Tuning a nanobody against a DUF6809 family protein

The binder, a nanobody, covers a largely helical surface of a DUF6809 family protein from Eubacteriales, where hydrophobic side chains lie among charged and polar ones. All structures and outcomes here are computed, with nothing measured in the lab.

Target sequence: MSILEELYYGNIRPTDKQQSEEVRRALADTVNAEVSLMEILSDDRQKEKLSEISERYSKLITLTERDSFIEGVRLGAELMADLTSHTI

Starting binder: DVQLVESGGGLVQAGGSLRVSCAASGRTLSNLTVGWFRQAPGKEREFVAAIFGYIDITYYADSVKGRFTISRDSAKNTVYLQMNSLKPEDTAVYYCAAGSFYSVMLALKTESYDYWGQGTQVTVSS

Predicted starting complex, target first:
């Protein structure tokens, strides 16, 4: 199936991708580190600060991933346009 | 878009077991963190358990740890909550929820989840 057919049928979902094993390991390490920190925090205010950092990093990662995807597509399109120029 | 449908609720005697299911359509659940919450009459909705997307690490509320098990069947696009040694205090409407995040602190908060099911009633008689 061509990429145009996949687009037509709504089969392209960039957010629904497989994560590499390296990324999966990093995610697991991060969750486990968070659990470990929670186990030694005794104060609700300390736990609230951890929650704020977690929320802000989660948003930062999401925005960075989106911006990197968009720039990657743009760069790929520019590269292809240059490579298919009839001046080559 | 994800649509979540809970099932498997019912009436059970104290000490019994029940398994509730959260089935999804549209988007795959294996990429999403799925949480179970419950709400008893007159109380706030409270966290029960979560399973994180991609990595299947689990986290449980202290009140259910050791009695409840959350699991994922990616082939069926379904998340289960196995509830053993049920107590009358476990009586509630159980909701499943899904979101794109990978943090325990976020899993505890209802605001972190983008999609919610309609709920299934679990009643534990004494």

Numbering runs sequentially along each chain rather than following an antibody scheme. Each design mutates the template, the best binder so far, and is compared with it. All mutations lie in the binder's three recognition loops, CDR1 to CDR3.

What happens with Asn31 to Met in CDR1 and Glu111 to Lys in CDR3? Prediction: The design ranks higher and becomes the template. Met31 packs against target Asp16, replacing a hydrogen bond. Glu111 had no steady partner, whereas Lys111 forms a salt bridge with target Glu55, and binder Lys109 gains one with target Glu48. Positive charge plausibly suits this acidic patch, though neither mutation is tested alone.

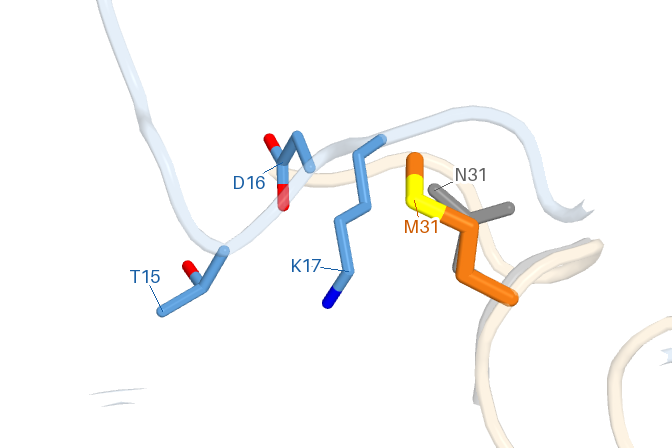
Asn31 to Met beside target Thr15, Asp16 and Lys17, with the old side chain gray, the new one orange and target residues blue. Dashes in these pictures mark polar contacts in a single prediction; the discussion ignores those that don't recur across predictions.

How does the binder fare with Tyr54 to Leu in CDR2, plus Tyr102 to Phe and Leu106 to Arg in CDR3? Prediction: The combination is harmful. Tyr54 hydrogen-bonded to the backbone of target Lys17, while leucine, lacking a polar side chain, only grazes that region. Phe102 still rests on target Leu27, and Arg106 trades packing on target Ser54 for a hydrogen bond to Ser58.

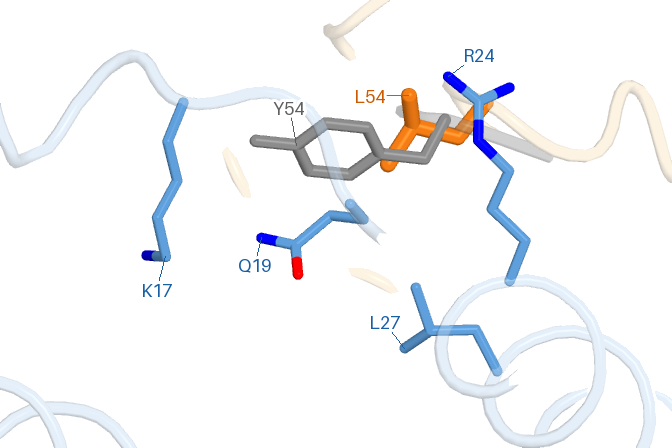
Tyr54 to Leu near target Lys17, Gln19, Arg24 and Leu27.

What about Ile55 to Tyr in CDR2, with Val104 to Asn and Leu106 to Asn in CDR3? Prediction: The design ranks far lower, with no reliable placement on the target. In the template, Ile55 lies against target Arg24, Leu27 and Ala28, Val104 against Glu34 and Met38, and Leu106 against Ser54 and Glu55. Making all three more polar may cost too much packing.

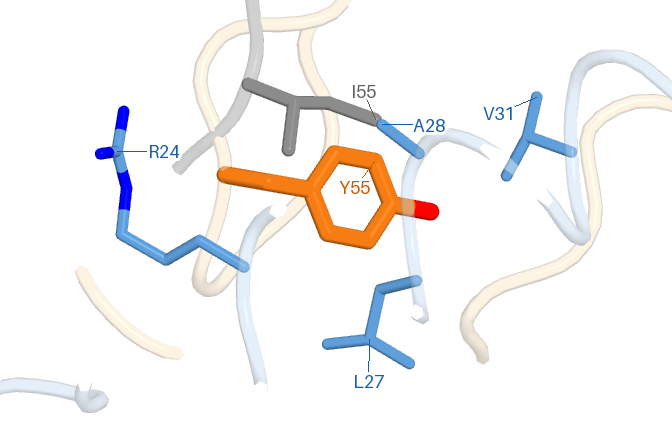
Ile55 to Tyr near target Arg24, Leu27, Ala28 and Val31.

What follows from Tyr54 to Arg in CDR2 and Met105 to Val in CDR3? Prediction: The pair destabilizes the complex. Arg54 exchanges the hydrogen bond to target Lys17 for bonds to Thr15 and Arg24. Val105 keeps its backbone bond to target Glu34 but stops packing on Glu34 and Lys47, perhaps because it lacks methionine's reach.

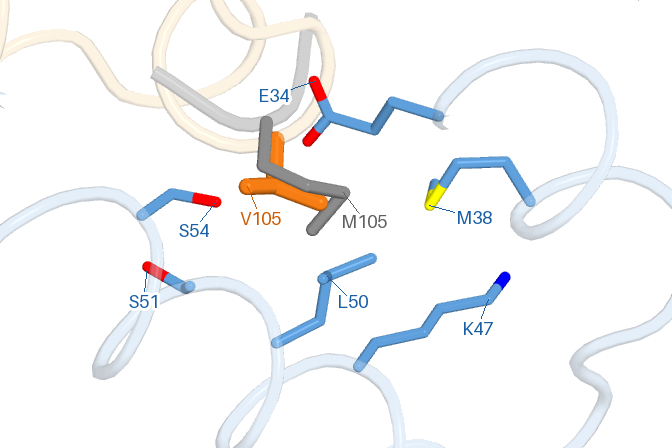
Met105 to Val among target Glu34, Met38, Lys47 and Leu50.

Consider Tyr59 to Arg in CDR2, with Leu106 to Val and Lys109 to Arg in CDR3: what results? Prediction: The design is far inferior by the score, and its position is uncertain. Arg109 retains the charge that paired with target Glu48, and Val106 stays hydrophobic. The sharpest chemical change puts a charge where Tyr59 covered target Val35, making it a plausible suspect.

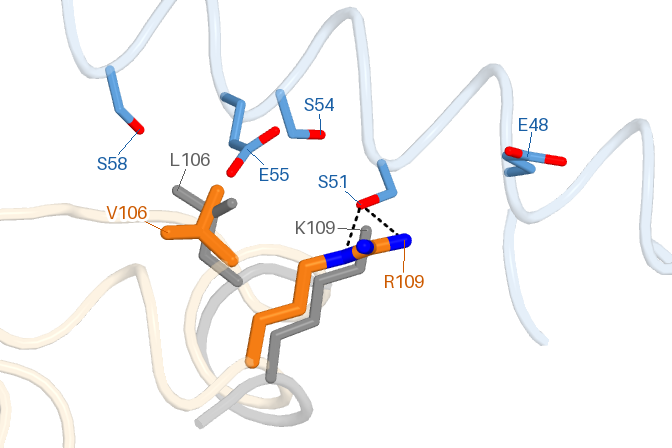
Leu106 to Val and Lys109 to Arg near target Glu48, Ser51, Ser54 and Glu55.

What do Ile55 to Thr and Tyr59 to Arg in CDR2 do alongside Ser103 to Gly in CDR3? Prediction: They are very harmful, leaving no dependable model of the complex. Two side chains that faced hydrophobic target residues become more polar, and glycine removes the hydroxyl that bonded to target Glu34 and Ser54. Any of these could matter.

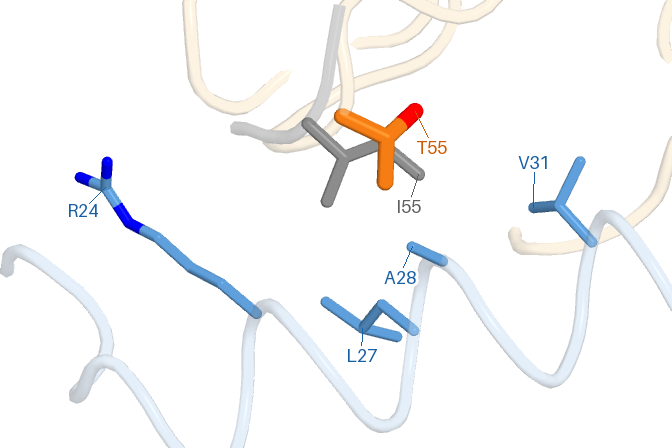
Ile55 to Thr near target Arg24, Leu27 and Ala28.

Where do Arg27 to His in CDR1, Tyr59 to Asp in CDR2 and Val104 to Ala in CDR3 leave the binder? Prediction: It ranks lower. His27 loses the salt bridge to target Asp16, and the short, charged Asp59 no longer covers target Val35. Ala104 keeps its backbone bond to target Glu34 but packs only on Met38.

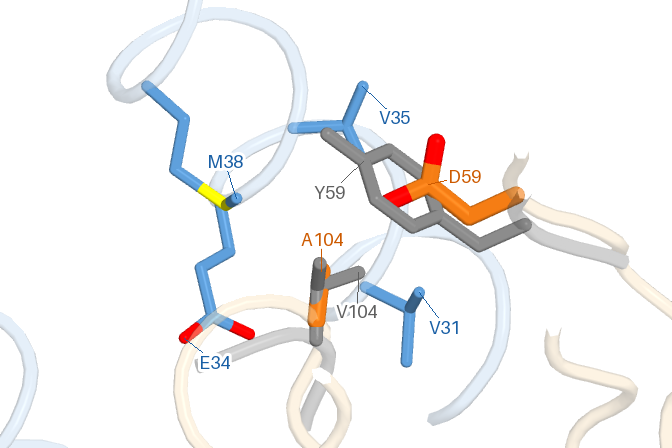
Val104 to Ala and Tyr59 to Asp near target Glu34, Val35 and Met38.

How about Tyr54 to Glu in CDR2, with Ser103 to His and Leu106 to Ser in CDR3? Prediction: This design is inferior by the score. Glu54 bonds to the backbone of target Gln19 instead of Lys17 and leaves Leu27. His103 adds packing around target Glu34, Ser54 and Ser58, but Ser106 hardly reaches target Glu55, and binder Lys111 loses its salt bridge. The losses apparently outweigh the gains.

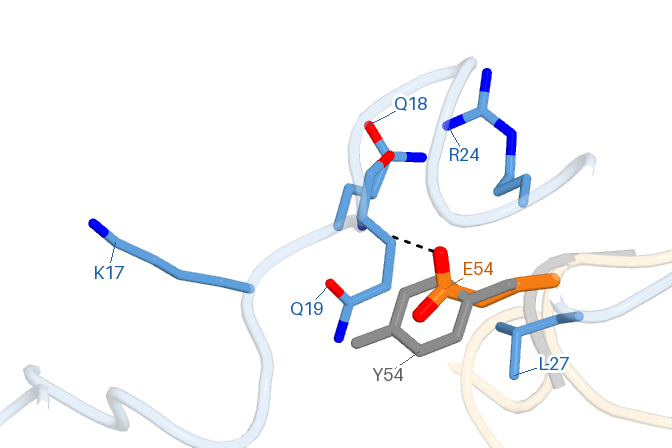
Tyr54 to Glu near target Lys17, Gln19, Arg24 and Leu27.

What comes of Met105 to Leu and Leu106 to Arg, both in CDR3? Prediction: The pair is harmful. Leu105 keeps methionine's contacts except target Lys47, while Arg106 keeps its packing and adds a hydrogen bond to target Ser58. These small differences do not clearly explain the result.

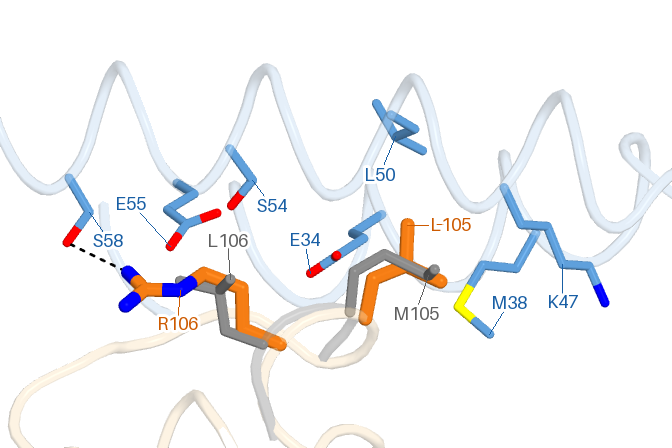
Met105 to Leu and Leu106 to Arg near target Met38, Lys47, Glu55 and Ser58.

What is the effect of Arg27 to Gln in CDR1, Phe52 to Trp in CDR2 and Leu108 to Tyr in CDR3? Prediction: They greatly destabilize the complex, which has no trustworthy arrangement. Neutral glutamine cannot keep the salt bridge to target Asp16. Larger rings may also crowd the spots where Phe52 met target Val31 and Leu108 brushed Met38.

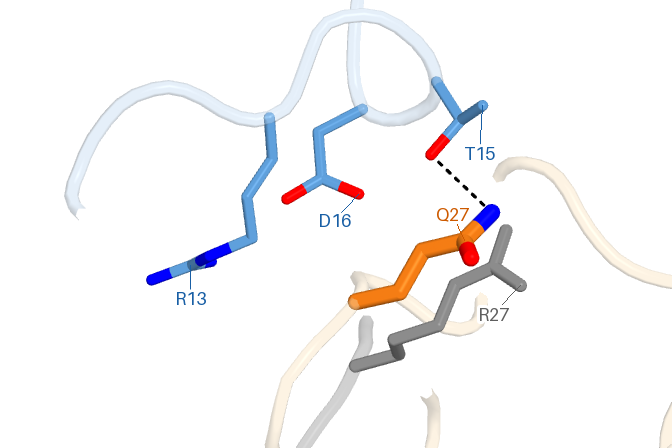
Arg27 to Gln near target Arg13, Thr15 and Asp16.

And Arg27 to Gly in CDR1, with Phe52 to Tyr and Ile55 to Leu in CDR2? Prediction: The design ranks much lower and cannot be placed with confidence. Glycine removes the charge facing target Asp16, and Tyr52 adds a hydroxyl near hydrophobic target Val31. Leucine preserves Ile55's hydrophobicity but changes its branching, so shape may count there.

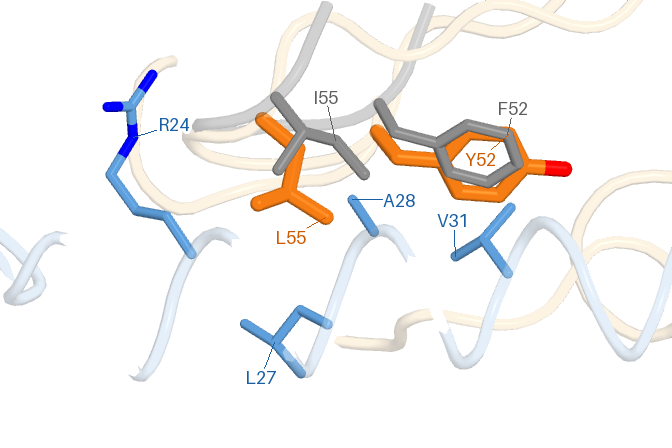
Ile55 to Leu and Phe52 to Tyr near target Leu27, Ala28 and Val31.

What happens with Phe52 to Ile and Ile57 to Phe in CDR2, plus Phe101 to Leu in CDR3? Prediction: The set is helpful, giving a new template. Ile52 gives up target Val31, while position 57 shifts from target Ala28 and Val31 to Val31 and Val35. Leu101 loses only a faint touch on target Ser58. Binder Val104 gains target Val35, although Lys111's salt bridge lapses. The relocated ring may cover the two target valines better.

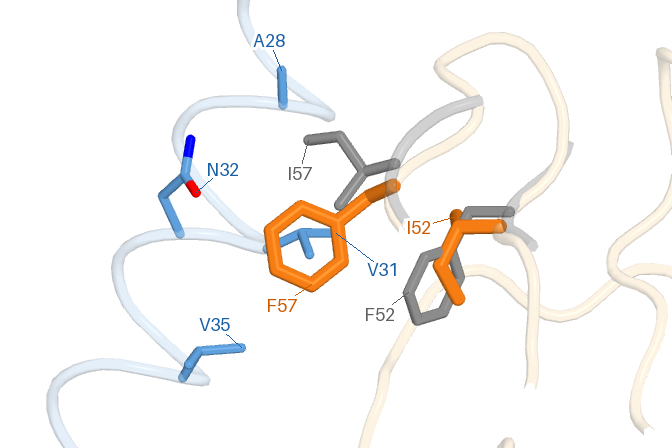
Ile57 to Phe and Phe52 to Ile near target Ala28, Val31 and Val35.

How do Val104 to Arg and Met105 to Leu in CDR3 fare? Prediction: They are highly harmful, and no reliable complex emerges. Val104 sat against target Val35 and Met38, an awkward place for a long, charged side chain. Leu105 appeared earlier in a design that kept its placement, so suspicion falls on Arg104.

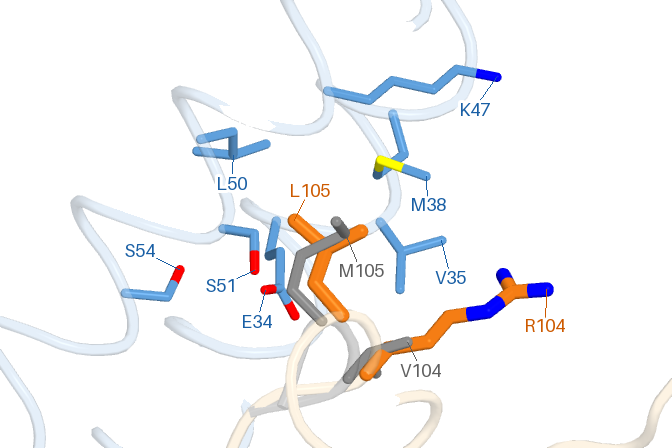
Met105 to Leu and Val104 to Arg near target Glu34, Val35, Met38 and Leu50.

What about Gly26 to Phe in CDR1 and Leu106 to Phe in CDR3? Prediction: The design ranks lower. Phe26, like glycine, only skims target Arg13. Phe106 leaves target Ser54 for Ser58 and Lys59, keeping Glu55. CDR3 gains contacts farther along that target helix, but binder Arg27 loses its salt bridge and Val104 and Met105 lose packing, suggesting that the added bulk shifts the binder.

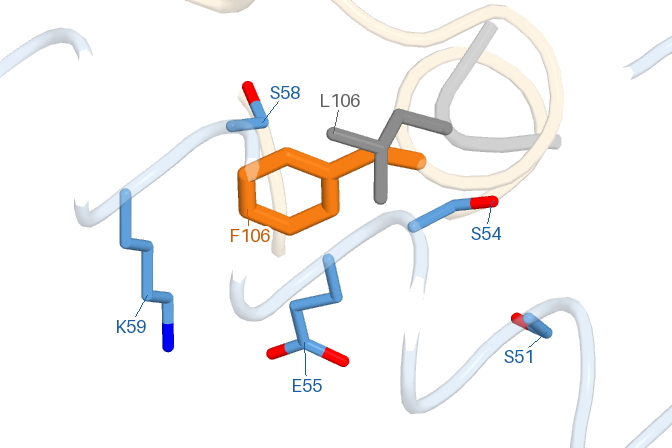
Leu106 to Phe near target Ser54, Glu55, Ser58 and Lys59.

What results from Met31 to Leu in CDR1, Tyr54 to Trp in CDR2 and Ser103 to Glu in CDR3? Prediction: They destabilize the complex. Leu31 keeps target Asp16 but loses Lys17, and Trp54 packs as tyrosine did without its hydrogen bond. Glu103 drops the bond to target Glu34, whose like charge may repel it. Binder Lys111 regains its salt bridge, apparently too little compensation.

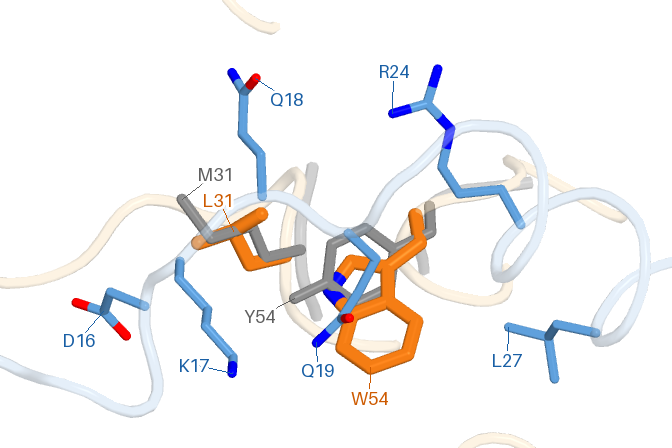
Tyr54 to Trp and Met31 to Leu near target Asp16, Lys17, Gln19 and Arg24.

How does the binder respond to Gly26 to Ala in CDR1, Phe57 to Ile in CDR2 and Leu106 to Ala in CDR3? Prediction: It is inferior by the score. Ala26 still only grazes target Arg13, and Ala106 keeps just slight contact with target Glu55. Ile57 moves from target Val35 back to Ala28, consistent with the ring being useful. Binder Arg27 and Ser103 also lose their bonds to the target.

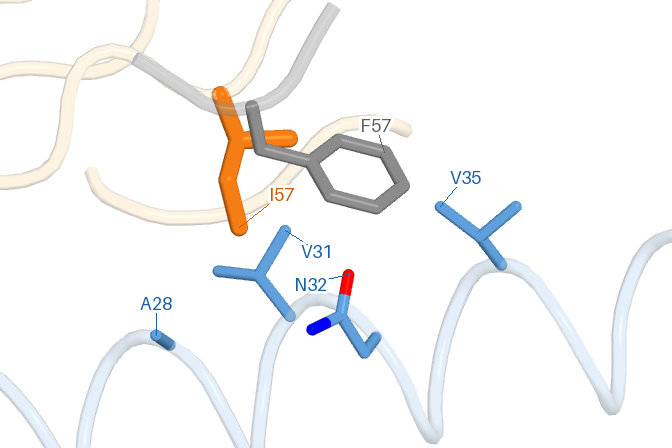
Phe57 to Ile near target Ala28, Val31 and Val35.

What follows from Phe57 to Leu in CDR2, with Val104 to Ala and Leu108 to Phe in CDR3? Prediction: The design ranks far lower. Leu57 reaches target Val31 but not Val35. Ala104 keeps its backbone bond but loses target Val35 and Met38, and Phe108 finds no steady partner. Shrinking two side chains around the same hydrophobic patch is the likely cost.

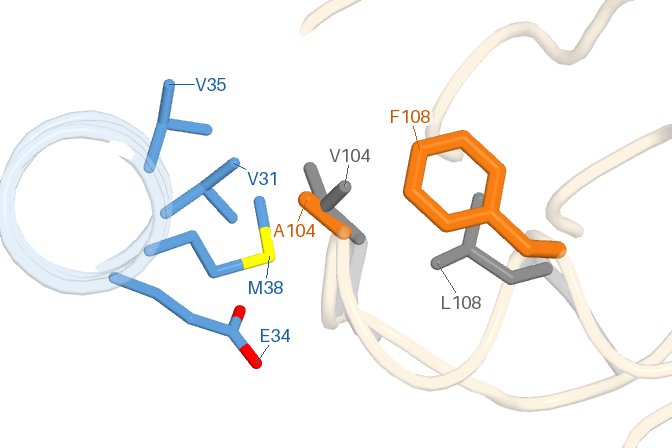
Val104 to Ala and Leu108 to Phe near target Val31, Val35 and Met38.

What do Tyr54 to Thr in CDR2, with Leu106 to Ala and Lys109 to Arg in CDR3, produce? Prediction: They stabilize the complex and are carried forward. Thr54 gives up target Lys17 and Leu27 but hydrogen-bonds to Gln19 and, through its backbone, Arg24. Ala106 packs on target Ser54 and Glu55 as leucine did. Arg109 keeps lysine's bond to target Ser51 and adds salt bridges to Glu48 and Glu55, which may offset packing lost by binder Val104. Both CDR3 mutations also appeared in lower-ranked designs, so context seems to matter.

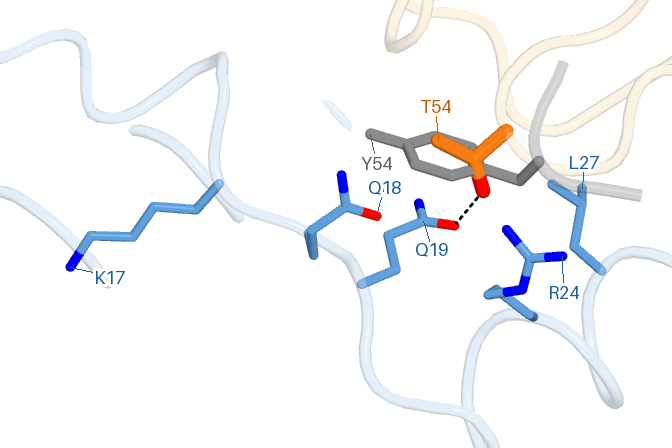
Tyr54 to Thr near target Lys17, Gln19, Arg24 and Leu27.

This design is the best overall, ranking far higher than the start, with moderate confidence in its predicted interface. It carries Met31, Ile52, Thr54, Phe57, Leu101, Ala106, Arg109 and Lys111.

Final binder: DVQLVESGGGLVQAGGSLRVSCAASGRTLSMLTVGWFRQAPGKEREFVAAIIGTIDFTYYADSVKGRFTISRDSAKNTVYLQMNSLKPEDTAVYYCAAGSLYSVMAALRTKSYDYWGQGTQVTVSS

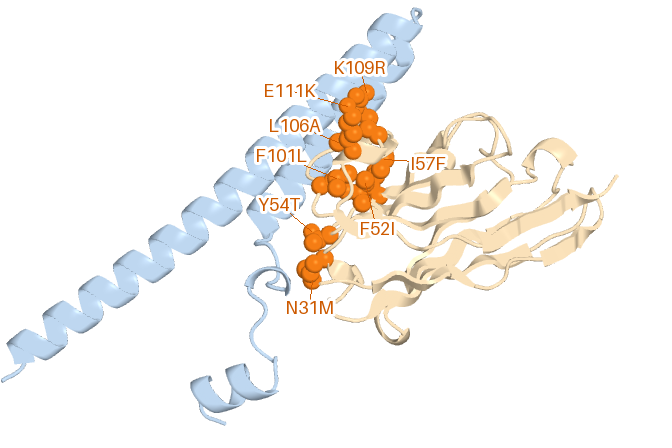
The final complex, with the target pale blue, the binder pale orange and side chains differing from the start as orange spheres.

Because mutations always came in groups, the lessons are inferences. The predictions favor hydrophobic coverage of the target helix from Leu27 to Met38: binder Ile55 on Leu27 and Ala28, aromatic rings at 57 and 59 on Val35, and Val104 and Met105 near Val31 and Met38. Target Glu34 accepts hydrogen bonds from binder Ser103 and the backbone at 104 and 105.

At the edges, the predictions favor binder arginines at 27, near target Thr15 and Asp16, and at 109, facing Glu48 and Glu55. A small hydrogen-bonding residue fits binder position 54, and alanine can suffice at 106. They disfavor replacing Ile55 or Met105, putting charge at 59 or 104, shrinking 57 or 104, and adding bulk at 52 or 106.